# Replacements in a nanobody designed against a TraR/DksA family regulator

The target is a TraR/DksA family transcriptional regulator from Jatrophihabitans.

Target sequence: MSRSTIHIRHDVPSPRLSKEQLAVLRGMLIQQREFRVDQLTELHRPSPSGPLSSPEPEIFRSLVAGARAALHEVQAALWRMEDGHYGRCVTCDGPVEIERLEILPQTSQCMACLRGPSR

Starting nanobody, numbered sequentially rather than by an antibody scheme: EVQLVESGGGLVQAGGSLRLSCVASGITANISFMAWYRQPPGNERDWVATIGINGPTYADSVKGRFTVSRDNAKNTLYLQMNSLEPEDTATYYCWDILNDIWGQGTLVTVSS

All structures and outcomes here are computed predictions, and none has been checked by experiment.

## 1. G52T + G55R

G52T + G55R is predicted to boost binding over the starting design. Neither CDR2 glycine makes a lasting contact, whereas Thr52 rests against target Val37 and Arg55 forms a salt bridge with target Glu34. These additions probably outweigh binder Phe33 losing contact with Val37. The variant becomes the reference, on which further replacements are made.

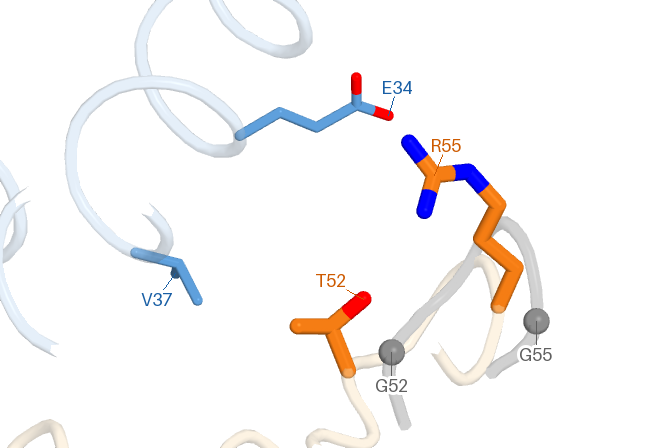
G52T + G55R beside target Glu34 and Val37, with old side chains gray, new ones orange and target residues blue. These views use one predicted model apiece and draw its polar contacts as dashes; the discussion ignores those that don't recur across predictions.

## 2. N54G + D100G

N54G + D100G leaves predicted binding about unchanged, and the reference stays. Asn54 in CDR2 only grazes the target, but removing the Asp100 side chain in CDR3 costs a salt bridge with target Arg68. Binder Ile97 also loses its backbone hydrogen bond to that arginine. New packing of binder Phe33 and Trp102 against target Val37 and His44, respectively, may compensate.

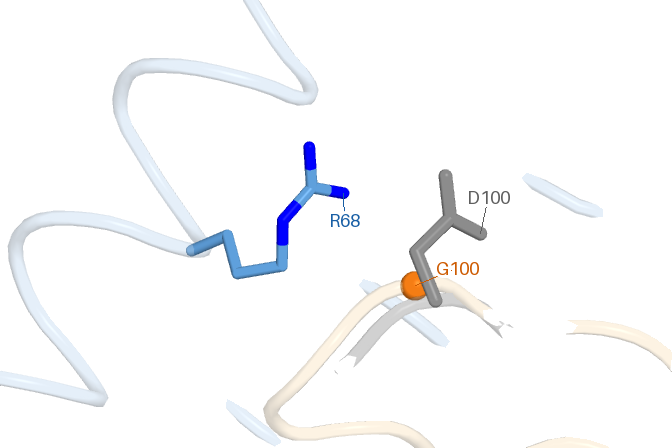
D100G beside target Arg68.

## 3. T52A + D100K

With T52A + D100K, the nanobody is far less likely to bind, by the model. No reliable complex emerges, so the cause is uncertain. Alanine offers target Val37 less surface than threonine does, and lysine would put a positive charge beside target Arg68, the former partner of Asp100.

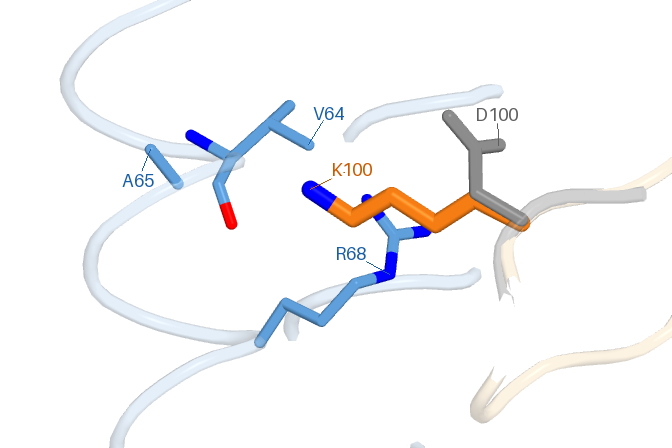
D100K laid onto the reference pose, near target Val64, Ala65 and Arg68.

## 4. T52L + L98P

T52L + L98P is predicted to diminish binding sharply, leaving no dependable pose. In the reference, Leu98 of CDR3 lies against target Leu71 and His72, and its backbone hydrogen-bonds to His72. Proline restricts the backbone and lacks an amide hydrogen, which could disrupt this arrangement. The larger Leu52 might also crowd target Val37.

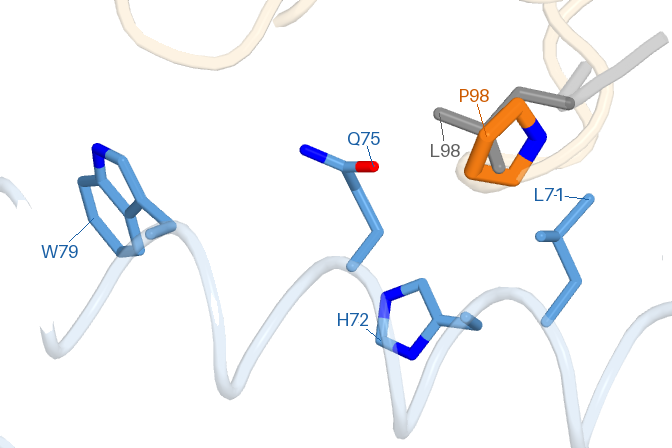
L98P with target Leu71, His72, Gln75 and Trp79.

## 5. W95Y + N99H

The model rates W95Y + N99H much less likely to bind and cannot place it with confidence. Within CDR3, Trp95 spans target Leu40, Thr41 and His44, while Asn99 merely brushes target His72. Losing the broad indole ring is the likelier cause, although the pair does not isolate it.

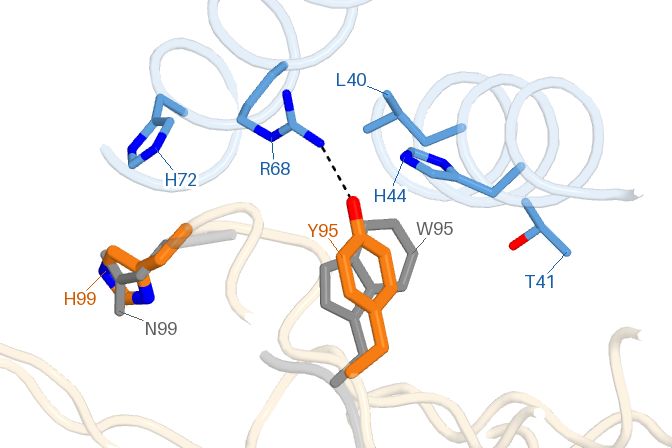
W95Y + N99H with target Leu40, Thr41, His44 and His72.

## 6. N54D + P56K

N54D + P56K makes binding more likely, by the model, and both replacements enter the reference. Where Asn54 only skims target Ile30, Arg33 and Glu34, Asp54 forms a salt bridge with Arg33. Binder Arg55 gains packing against target Glu34 and a salt bridge with target Asp38. Position 56 has no steady contact before or after, so charge pairing along this target helix is the plausible explanation.

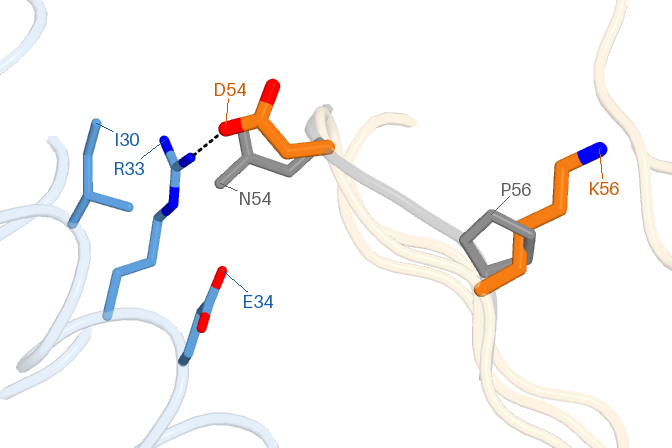
N54D + P56K with target Ile30, Arg33 and Glu34.

## 7. R55K

R55K has no clear effect on predicted binding, and the reference keeps arginine. Lys55 still lies against target Glu34 but lacks the salt bridge with target Asp38. A positive charge near this acidic patch may matter more than that particular bridge.

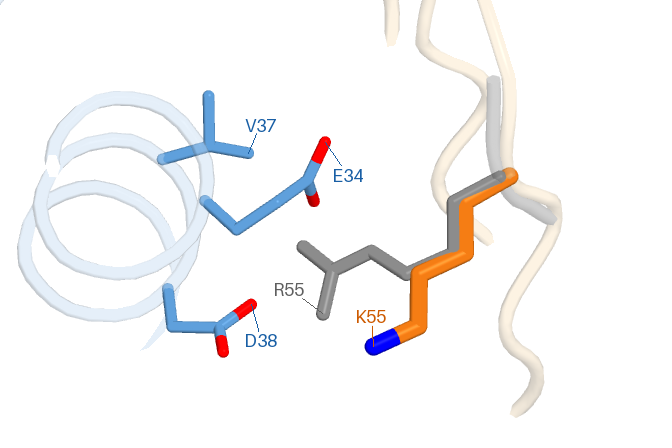
R55K with target Glu34, Val37 and Asp38.

## 8. I53M + I97R

Binding is predicted to diminish greatly with I53M + I97R, and the complex is too uncertain to interpret. In the reference, binder Ile53 leans on target Arg33, while Ile97 meets target Leu40 and hydrogen-bonds through its backbone to target Arg68. Arginine may fit poorly between a hydrophobic residue and another positive charge, though Met53 could contribute.

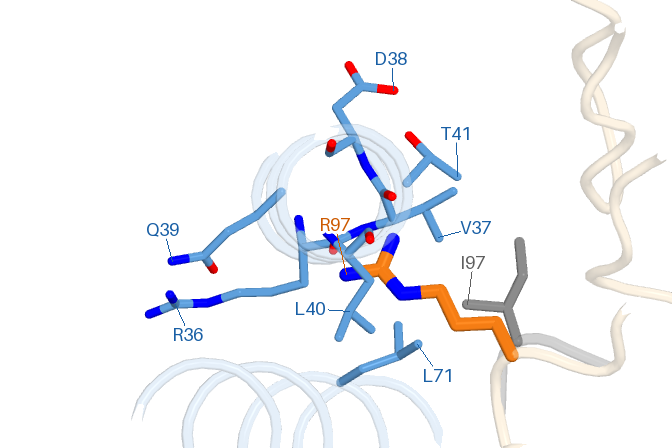
I97R laid onto the reference pose, near target Val37, Leu40, Thr41 and Leu71.

## 9. W95E + I97L

W95E + I97L is far less likely to bind, according to the model. Glu95 gains a hydrogen bond to target His44 and a salt bridge with target Arg68, but the tryptophan's packing is gone. Leu97 keeps the backbone bond to Arg68 without covering target Leu40. In the binder framework, Tyr37 shifts its hydrogen bond from target Thr41 to His44, and Glu44 leaves target Pro46. New polar contacts apparently cannot repay the lost hydrophobic burial.

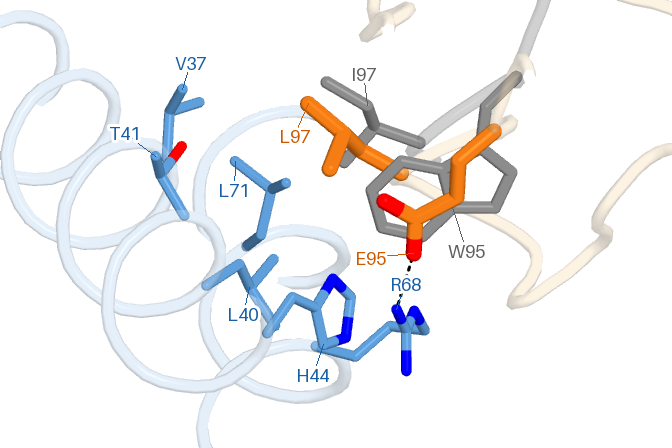
W95E + I97L with target Leu40, Thr41, His44 and Arg68.

## 10. T52I + R55F

T52I + R55F is expected to diminish binding severely, and no credible pose is found. Phenylalanine cannot replace the salt bridge between binder Arg55 and target Asp38, while isoleucine exchanges the Thr52 hydroxyl for extra bulk near target Val37. Either change could be responsible.

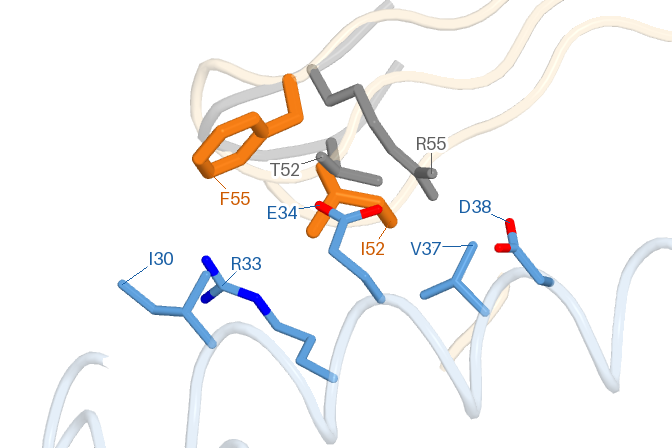
T52I + R55F with target Glu34, Val37 and Asp38.

## 11. T52S + R55D

By the model, T52S + R55D is less likely to bind than the reference. Ser52, lacking threonine's methyl group, loses contact with target Val37. Asp55 gives up the bridge to target Asp38 and brings a negative charge close to target Glu34, so repulsion probably adds to the lost packing.

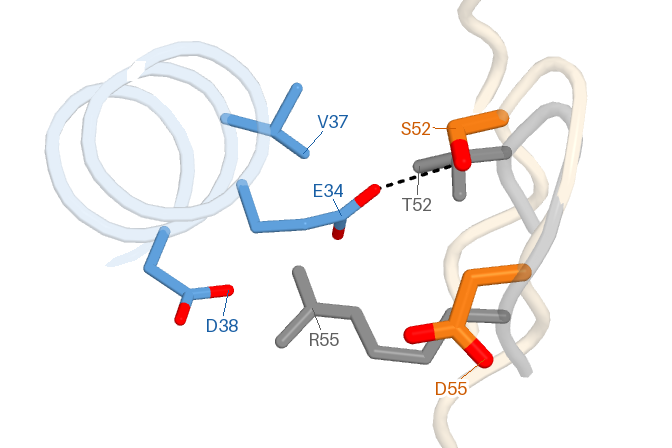
T52S + R55D with target Glu34, Val37 and Asp38.

## 12. D54N + R55P

D54N + R55P is predicted to diminish binding. Pro55 still touches target Glu34, but the salt bridges to target Arg33 and Asp38 disappear, as does the packing of binder Ile53 against Arg33. This supports the inference that CDR2 benefits from matching the charges on the helix.

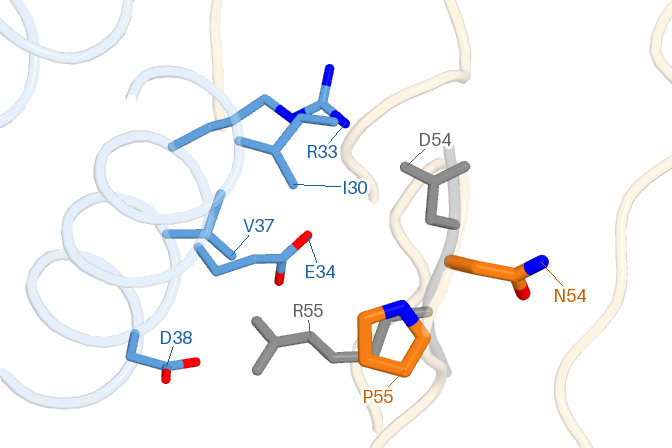
D54N + R55P with target Arg33, Glu34 and Asp38.

## 13. N30Y + I97N

Binding becomes much less likely with N30Y + I97N, by the model, which finds no trustworthy arrangement. Asn30 in CDR1 has no stable contact to lose, whereas Ile97 covers target Leu40. A polar amide probably suits that surface poorly, although an effect of the bulky Tyr30 cannot be excluded.

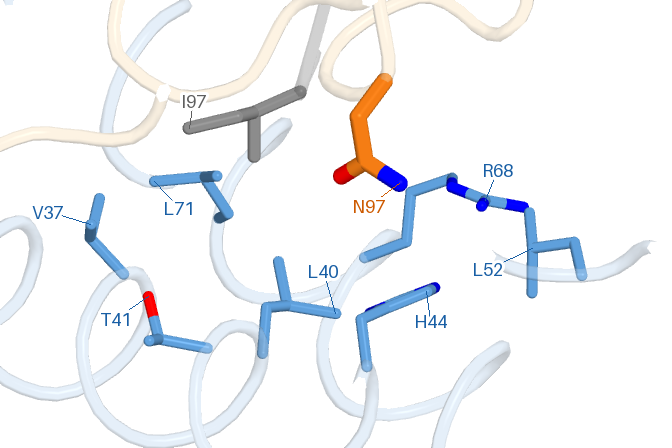
I97N with target Val37, Leu40, Arg68 and Leu71.

## 14. I31V + I53V

The I31V + I53V variant is about as likely to bind as the reference, by the model, and is not adopted. Position 31 in CDR1 makes no steady contact either way. Val53 preserves the packing against target Arg33, suggesting that the shorter side chain suffices in this combination.

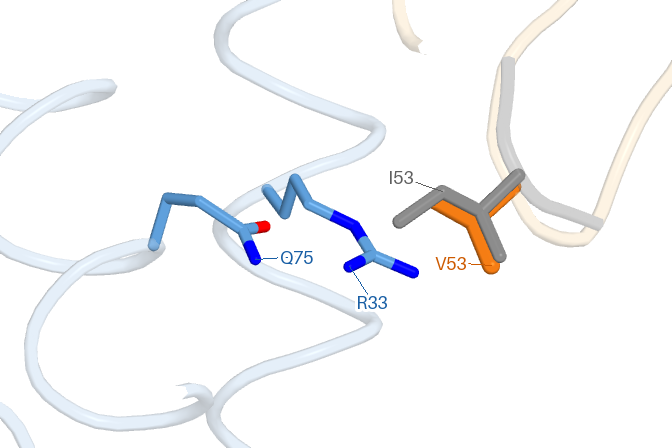
I53V with target Arg33 and Gln75.

## 15. I53V + L98I

Predicted binding diminishes with I53V + L98I. Ile98 retains target Leu71 but loses both the packing and the backbone hydrogen bond with target His72. Val53 now only grazes target Arg33, and binder Phe33 parts from target Gln75. Because I53V is tolerated in variant 14, branching close to the backbone at position 98 is the stronger suspect.

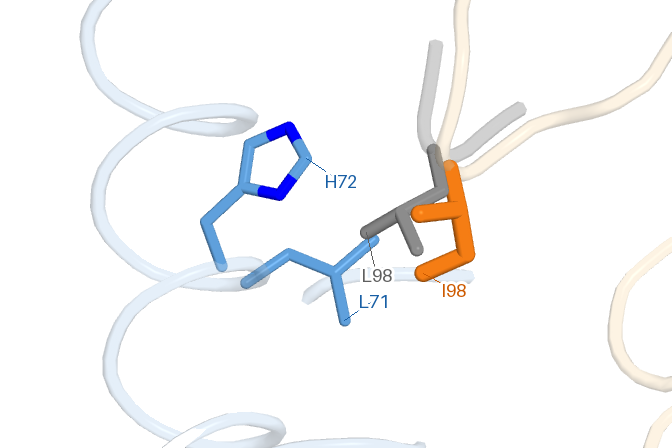
L98I with target Leu71 and His72.

## 16. F33Y + R55K

F33Y + R55K is less likely to bind, by the model. Tyr33 in CDR1 hydrogen-bonds to target Arg33 and trades target Gln75 for Val37, while Lys55 pairs with target Glu34. CDR3 gains contacts, but binder Thr52 loses Val37, and Ile53 and Asp54 both disengage from Arg33. Since R55K alone is neutral, the added hydroxyl may be unsettling CDR2.

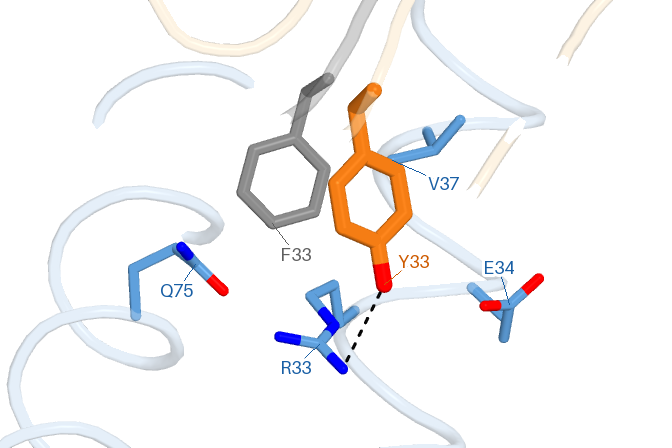
F33Y with target Arg33, Glu34, Val37 and Gln75.

## 17. L98F

L98F is predicted to boost binding and is carried into the reference. Phe98 keeps leucine's contacts with target Leu71 and His72, including the backbone hydrogen bond, and extends to target Gln75 and Trp79. The gain belongs to this replacement alone, probably because the aromatic ring covers more of the helix face.

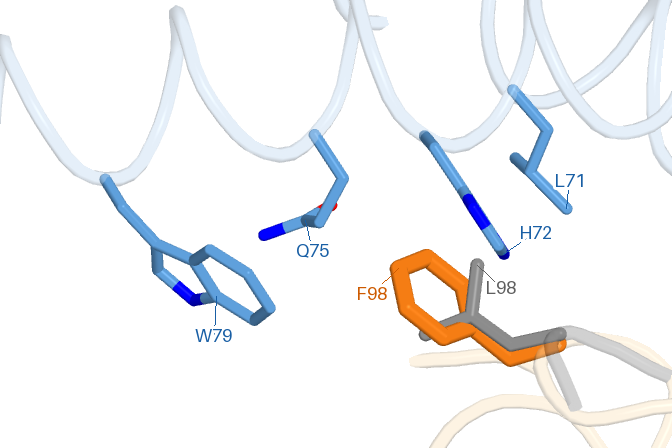
L98F with target Leu71, His72, Gln75 and Trp79.

## What the target wants from a binder

Variant 17 is the best overall. It carries G52T + N54D + G55R + P56K + L98F and is far more likely to bind than the starting nanobody, by the model.

Final sequence: EVQLVESGGGLVQAGGSLRLSCVASGITANISFMAWYRQPPGNERDWVATITIDRKTYADSVKGRFTVSRDNAKNTLYLQMNSLEPEDTATYYCWDIFNDIWGQGTLVTVSS

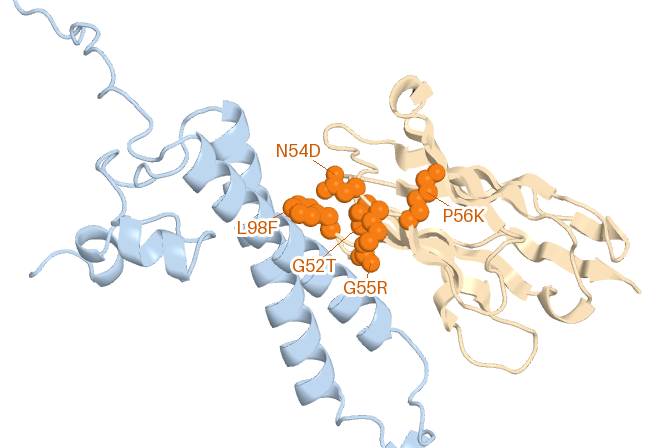
The final complex, with the target pale blue, the binder pale orange and side chains that differ from the start as orange spheres.

The predictions favor a hydrophobic CDR3 surface: Trp95 across target Leu40, Thr41 and His44, Ile97 against Leu40, and an aromatic Phe98 along the target helix from Leu71 to Trp79. Binder Asp100 pairs with target Arg68, although glycine is tolerated there in one variant. Framework residues Tyr37, Glu44, Asp46 and Trp47 meet the target between Thr41 and Pro46, but their preferences are untested.

In CDR2, the predictions favor complementary charges, with an acid at 54 for target Arg33 and arginine or lysine at 55 for target Glu34 and Asp38. Binder Thr52, Ile53 and, from CDR1, Phe33 supply packing around target Val37 and Arg33.

Less favored variants carry smaller or more polar residues at 95, polar ones at 97, proline or isoleucine at 98, lysine at 100, tyrosine at 33, a replacement for Thr52, or no positive charge at 55. These cautions come from paired replacements, so each individual contribution remains an inference.